# Side-chain preferences of a minibinder against phage protein Gp37/Gp68

The surface that the binder covers on the phage protein Gp37/Gp68 runs from the target's N-terminus, across a largely hydrophobic helical face, to a loop and the strand that follows it. Residues near the C-terminus form its rim.

Target sequence: MGDLFHEEVSERFIAHIWQTMANYPHIVFQILTKRAERLSALSHNLPLLSNVWLGVSVEDQKSLYRIAHLRRASAALRFLSIEPLLEDLGEVDLSDMDWVIVGGESGYKARPLHADWVRALRNQCQEKEVAFFFKQWGGVNKKQSGHLLDGRVWEDYPKRREPV

The 86-residue minibinder meets this surface mainly through its first helix and a long loop.

Starting binder sequence: MKVELIKKEDTERKAVLTLKVTSDEAFKNNEELLRFLGPIPDEAFKIFRKEFPGESIEDLILLPQPNEYYIENGRSILIIELIKIR

Computed backbone of the complex, before any changes:
């Protein structure tokens, strides 16, 4: 899957994609990027669309800086994709975030996901009224690991807001 | 491009379609992939209207899933979800 904000993707093409999304106002589009700086910079030159949700990938302490860039972006809704969660993130500044998605690493070499890391994120989301979605524990056998956190499913979605 | 419904979920809380999108040829670069994505909302919408007639089309969520891109028989495959929260 391509990253729309990859440096090789022209600004003109990004604007074309935005116009396409504007033509489907009843569909919500999720735009996920690791290129948080470019997303932030370019978003101010793009129309603010209520049906476009902007997000950044955050996996570890090293990638936490992306949150501040996303916060500065011109966006109707901001989300964090923490897939996979690779270490304890501690306290995270969730100001102006609307949704947090958390999941474990999958596959043969999947790194372990500690429940306390997930609980800390869930609790911070609850405290700040940020939607929390726990996707799955991951590992080699995803079916056996499942997706229950403290005995329940956590599948909150944010509510769509109209642009101001 | 070919769009196939491979899974349908219909519960009190949500309606979900899982769609397999197959390209005619494998993509060579990001520009080809992004151009290919343009028609997908129209095709997904057609399938949704067929599977859930009368359901409100407002706030349909289109989610491409991570790790759901692969090559099969020289064609690019995308697995996507179309979700209606009730």
């Amino acid at each position: 899957m391509g990253d729309l904000f990859h440096e090789e993707v022209s600004e003109r093409f990004i604007a074309h994609i935005w116009q396409t999304m504007a033509n489907y106002p009843h569909i919500v589009f999720q735009i996920l990027t690791k290129r948080a700086e470019r997303l932030s910079a370019l978003s101010h030159n793009l129309p603010l669309l209520s049906n476009v949700w902007l997000g950044v990938s955050v996996e570890d302490q090293k990638s936490l800086y992306r949150i501040a860039h996303l916060r500065r972006a011109s966006a109707a809704l901001r989300f964090l994709s923490i897939e996979p969660l690779l270490e304890d993130l501690g306290e995270v500044d969730l100001s102006d975030m609307d949704w947090v998605i958390v999941g474990g690493e999958s596959g043969y070499k999947a790194r372990p996901l500690h429940a306390d890391w997930v609980r800390a994120l869930r609790n911070q989301c609850q405290e700040k009224e940020v939607a929390f979605f726990f996707k799955q524990w991951g590992g080699v056998n995803k079916k056996q690991s499942g997706h229950l956190l403290d005995g329940r499913v956590w599948e909150d979605y944010p509510k769509r807001r109209e642009p101001v | 491009m070919k769009v196939e419904l491979i899974k349908k979920e219909d519960t009190e809380r949500k309606a979900v379609l899982t769609l397999k999108v197959t390209s005619d040829e494998a993509f060579k670069n990001n520009e080809e992939l992004l151009r290919f994505l343009g028609p997908i909302p129209d095709e997904a919408f057609k399938i949704f209207r067929k599977e859930f007639p009368g359901e409100s089309i407002e706030d349909l969520i289109l989610l491409p899933q991570p790790n759901e891109y692969y090559i099969e028989n020289g064609r690019s495959i995308l697995i996507i979800e179309l979700i209606k929260i009730r």

All structures described here are models, and every effect on binding comes from a calculation on the interface, not from an experiment. Each round mutates the reference, meaning the best binder so far, and only a variant that ranks higher replaces it.

## The rim and the binder loop

Round 1 combines Ala26 to Pro, in a loop, with Ile83 to Val, in the fourth strand, and predicted affinity is essentially unchanged. Position 26 makes no lasting contact as either residue, and both side chains at 83 only graze target Tyr157, so little is at stake. The starting design remains the reference.

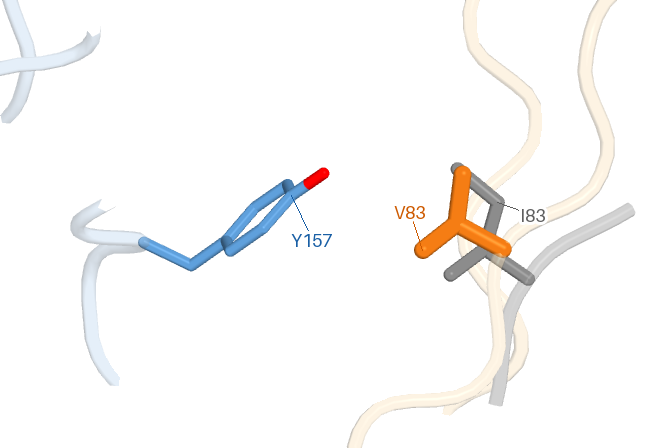
Binder Ile83 to Val beside target Tyr157, with the old side chain in gray, the new one in orange and the target in blue. Here and below, any dashes link polar atoms that lie close in one sampled model; the description keeps to bonds found in a majority of the models.

In round 2, the loop mutations Leu60 to Arg and Ile61 to Lys are together computed to be unfavorable. In the reference, the Leu60 backbone hydrogen-bonds to the backbones of target His26 and Val28, while Ile61 rests against that valine. The variant cannot be placed reliably, so its contacts are unknown. Two positive charges may suit this partly nonpolar patch poorly, but neither can be blamed alone.

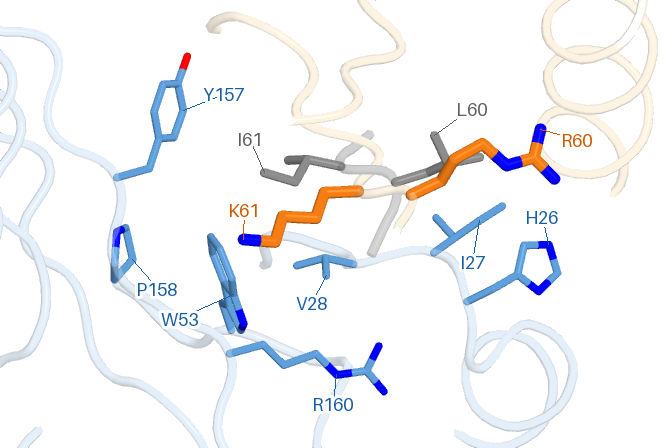
Binder Leu60 to Arg and Ile61 to Lys, overlaid on the reference pose near target His26, Val28, Trp53 and Tyr157.

## The helix at the target's N-terminal patch

Round 3 changes Arg35 to Ser in the helix and scores level with the reference. Both residues merely brush target Phe13, which suggests that the long, charged side chain adds little here.

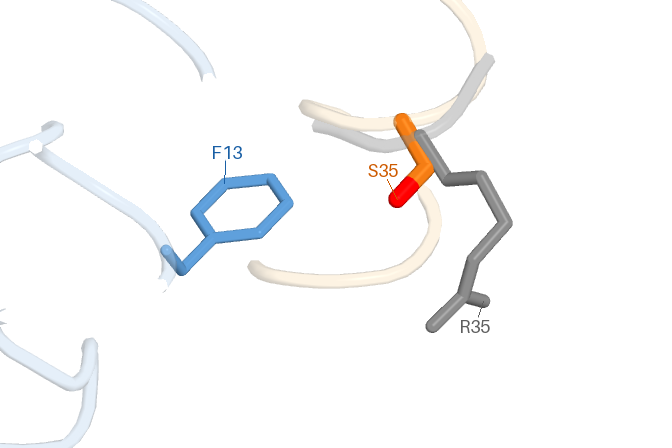
Binder Arg35 to Ser beside target Phe13.

With the neighboring mutation Leu34 to Trp, in round 4, predicted affinity rises. Leucine contacts target Leu4 and Phe13. Tryptophan keeps both, reaches Gly2, Ile17 and Ile31 of the target as well, and hydrogen-bonds to the Gly2 backbone. Binder Asn30 also engages the target's N-terminus. The indole appears to fill a hydrophobic hollow while offering its NH to a polar edge. Trp34 is carried forward.

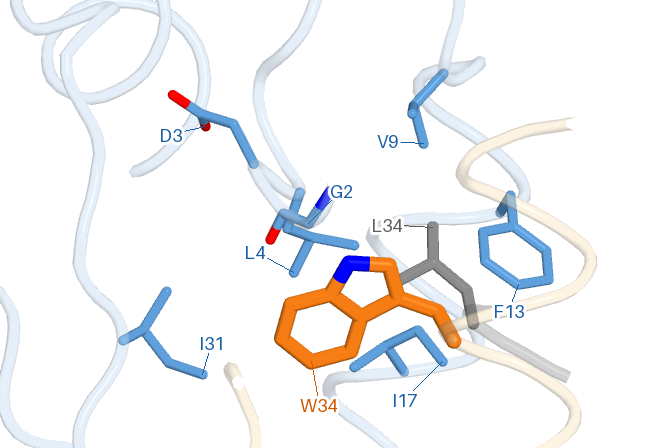
Binder Leu34 to Trp among target Gly2, Leu4, Phe13, Ile17 and Ile31.

## The loop near target His26

Round 5 pairs Ile57 to Ser with Glu58 to Asn, and the variant is predicted to bind better. Ile57 lies against target His26, whereas serine hardly reaches it, and position 58 stays marginal. These contacts do not explain the gain, nor can the two effects be separated. Both mutations enter the reference.

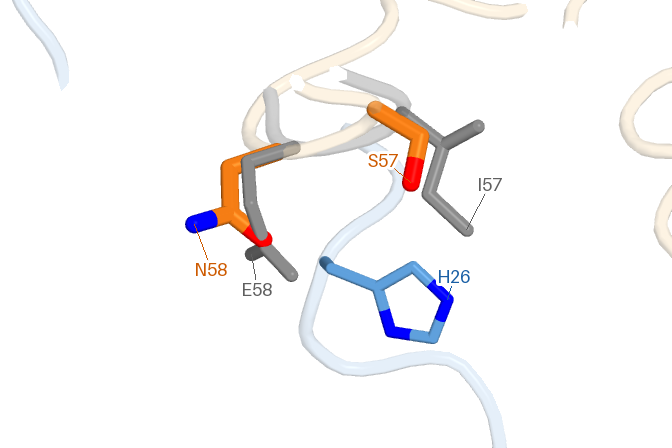
Binder Ile57 to Ser and Glu58 to Asn beside target His26.

Lengthening Asp59 to Glu in round 6 leaves predicted binding about the same. The backbone hydrogen bond to target His26 survives, but the salt bridge to target Arg160 does not. Either that ion pair is worth little or new contacts from the binder helix offset it. Asp59 stays.

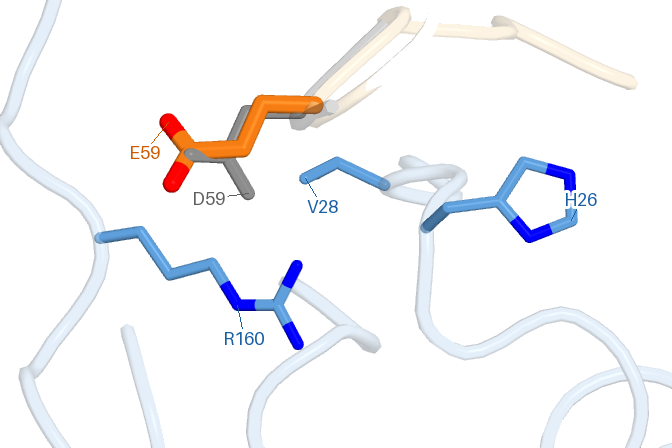
Binder Asp59 to Glu near target His26, Val28 and Arg160.

Round 7, with Glu31 to Lys in the helix and Asp59 to Ala in the loop, scores below the reference. Lys31 touches target Phe13 as glutamate does. Ala59 loses both the salt bridge and the backbone bond, and binder Leu60 gives up its backbone pairing with target His26 and Val28 for nonpolar contacts. A shifted loop is a plausible cause, although the charge reversal at 31 may contribute. Neither mutation is kept.

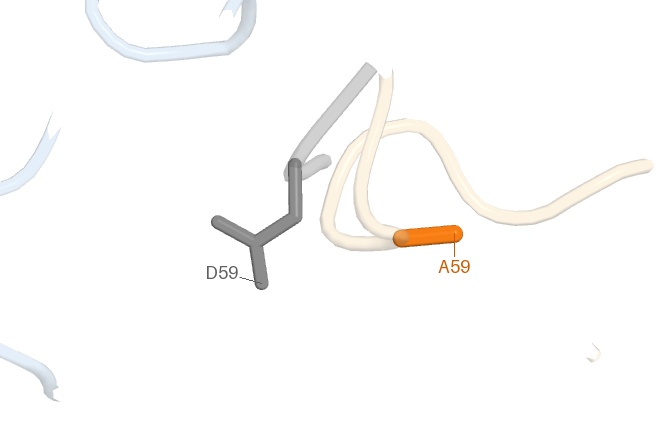
Binder Asp59 to Ala, with the old binder overlaid on the new pose and no target residue near enough to draw.

## The helix from target Phe13 to Tyr24

In round 8, Trp34 to Val is predicted to weaken binding greatly. Valine still meets target Leu4, Phe13 and Ile17, but it misses Gly2 and Ile31 and has no side-chain hydrogen-bond donor. Both aliphatic residues tried here thus rank below tryptophan, probably for want of reach and a polar anchor. Trp34 is retained.

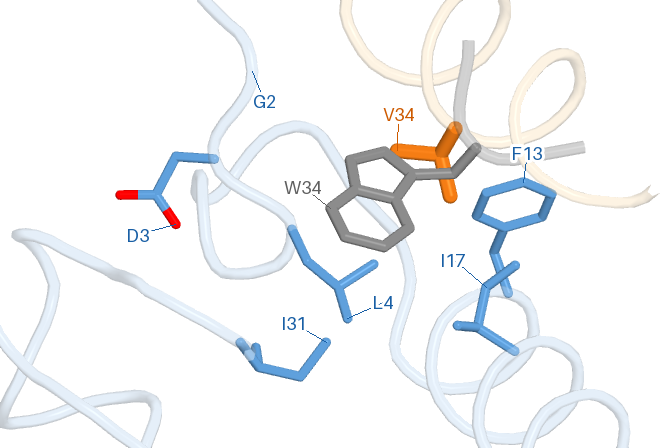
Binder Trp34 to Val among target Gly2, Leu4, Phe13, Ile17 and Ile31.

Round 9 changes Pro41 to Ala, and predicted affinity rises sharply. Alanine keeps proline's contacts with target Tyr24 and Phe29 but loses Ile27. Along the helix, binder Leu37 now reaches target Met21, and binder Asn30 settles against target Gly2. Proline lacks the amide hydrogen that a regular helix uses, so its removal may let the helix seat better. The gain comes despite the binder loop losing its backbone bonds to target His26 and its salt bridge to Arg160. Ala41 joins the reference.

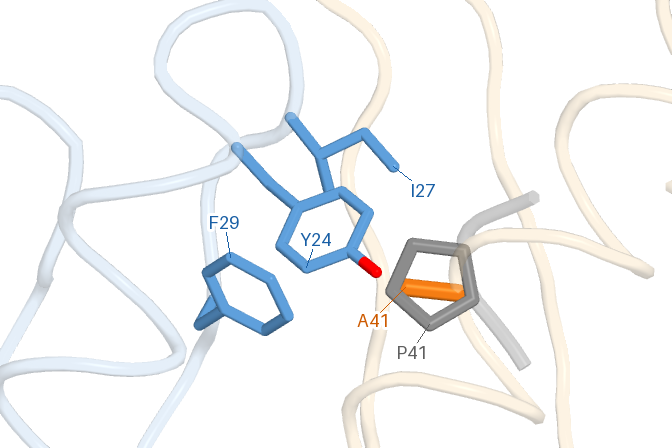
Binder Pro41 to Ala against target Tyr24, Ile27 and Phe29.

One turn further on, Phe45 to Leu in round 10 is computed to be neutral. The side chain trades target His26 for Ile27, and binder Asp59 recovers its polar contacts while others lapse. An aromatic ring seems dispensable here, though the reference keeps Phe45.

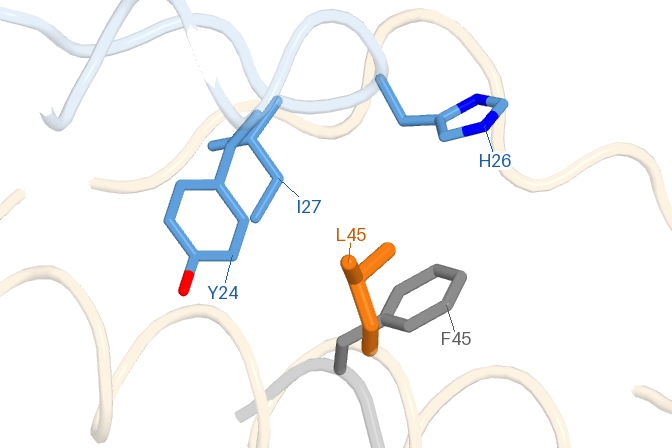
Binder Phe45 to Leu near target Tyr24, His26 and Ile27.

## The target strand and its flanks

Round 11 changes Leu62 to Ile in the loop, with no clear effect on predicted affinity. Backbone pairing with target Val28 and Gln30 persists as the side chain moves from target Phe29 to Ile27. Either isomer apparently finds a hydrophobic partner, and Leu62 remains.

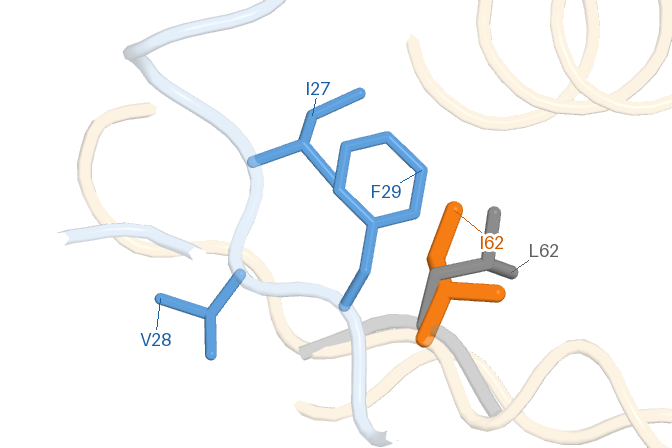
Binder Leu62 to Ile beside target Ile27, Val28 and Phe29.

The Arg13 to Lys variant of round 12 is predicted to bind about as well as the reference and is not adopted. From a peripheral loop, arginine only skims target Glu155, and lysine holds no stable contact. The charge is conserved, and there is little interaction to lose.

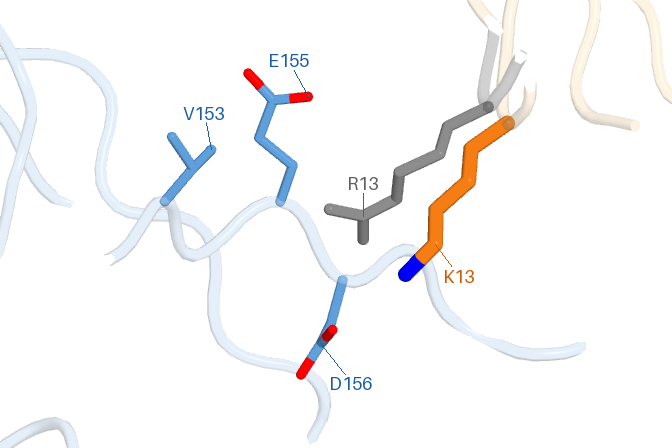
Binder Arg13 to Lys near target Val153, Glu155 and Asp156.

In round 13, Leu63 to Pro is predicted to strengthen binding. Proline largely gives up leucine's contact with target Gln30. Elsewhere, binder Asp59 regains its links to target His26 and Arg160, and binder Trp34 reaches target Met1, although a few other contacts are lost. Proline may restrain this loop in a suitable shape, a different role from the one it plays within a helix. Pro63 is carried forward.

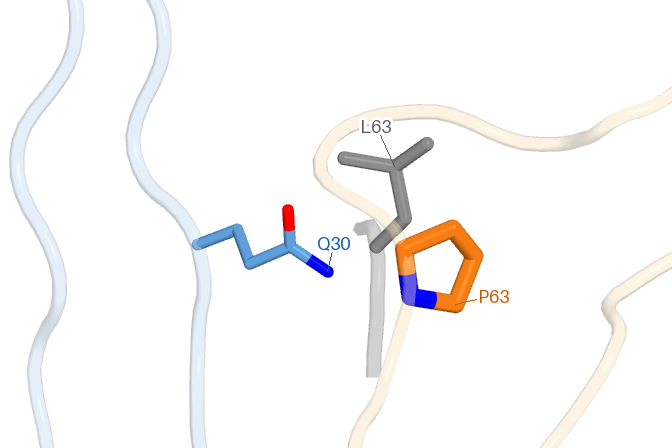
Binder Leu63 to Pro beside target Gln30.

Round 14 combines Gly38 to Pro in the helix with Leu60 to Phe in the loop, and predicted affinity falls steeply. Pro38 keeps the backbone bond to target Tyr24 and adds packing there and on Thr20, but binder Leu37 and Ala41 lose target Met21 and Phe29, respectively. Phe60 retains its backbone bond to target Val28 while losing His26 and Ile27. A distorted helix, a ring too bulky for the loop, or both could be responsible. The reference stands.

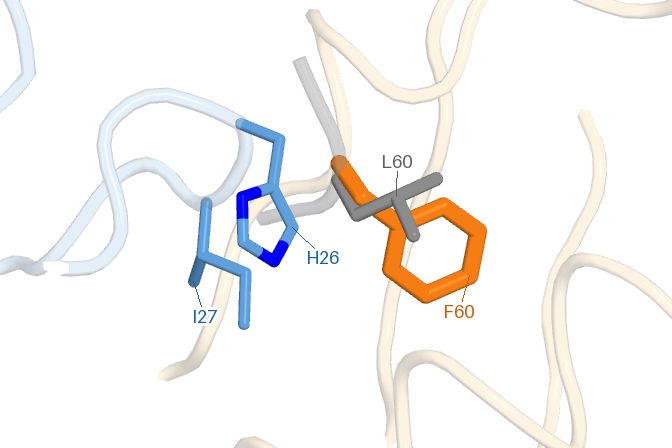
Binder Leu60 to Phe beside target His26 and Ile27.

In round 15, a variant with Leu33 to Tyr in the helix and Ile61 to Glu in the loop is predicted to bind worse and is set aside. Leu33 lies on target Met1, whereas tyrosine only grazes Gly2. Ile61 nestles among target Val28, Trp53 and Tyr157; glutamate keeps only Trp53 of these and adds a hydrogen bond to Gln30. That bond may not repay placing a charge in a hydrophobic site, though the loss at 33 could also matter.

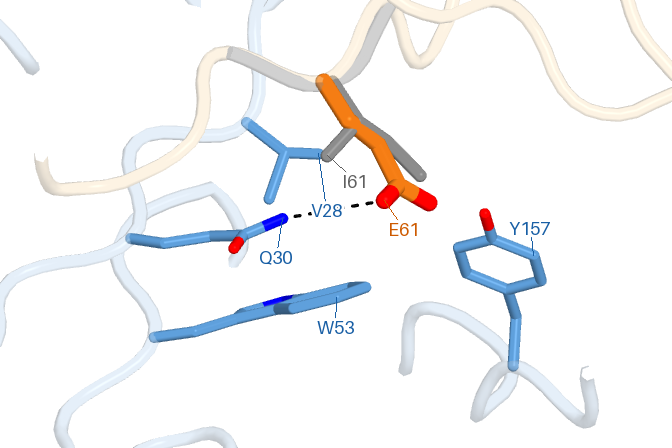
Binder Ile61 to Glu among target Val28, Gln30, Trp53 and Tyr157.

## The interface as a whole

The best design overall is the round 13 variant, which is predicted to bind far better than the start. It carries Leu34 to Trp, Pro41 to Ala, Ile57 to Ser, Glu58 to Asn and Leu63 to Pro.

Final binder sequence: MKVELIKKEDTERKAVLTLKVTSDEAFKNNEELWRFLGPIADEAFKIFRKEFPGESSNDLILPPQPNEYYIENGRSILIIELIKIR

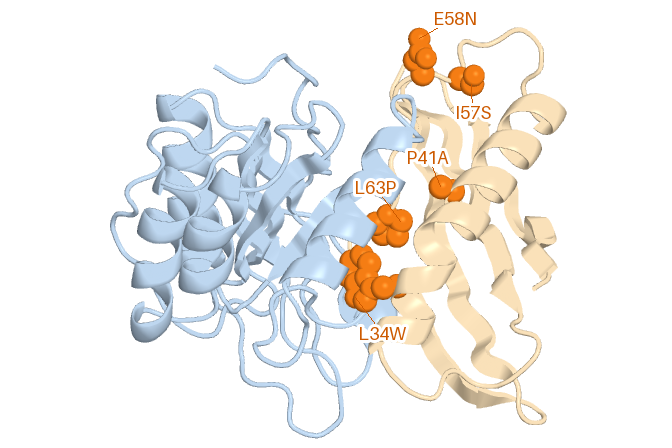
The final complex, with the target in pale blue, the binder in pale orange and the side chains that differ from the start as orange spheres.

Its interface is modelled with confidence and has two main parts. On the binder helix, the predictions favor tryptophan at 34, spanning target Leu4, Phe13, Ile17 and Ile31 while bonding to the Gly2 backbone. They also favor a small, helix-compatible alanine at 41, against target Tyr24 and Phe29. In the binder loop, they favor a backbone that pairs with target His26, Val28 and Gln30, with aliphatic side chains at 60 to 62, proline at 63, and the neutral polar pair Ser57 and Asn58.

Binder positions 13, 26, 35, 45 and 83 tolerate the substitutions tried, and the salt bridge to target Arg160 appears optional. The predictions argue against a smaller aliphatic residue at 34 and proline at 41. Less firmly, because the evidence comes from paired mutations, they also discourage charges at 60 and 61, aromatic rings at 33 and 60, proline at 38, and Lys31 combined with Ala59.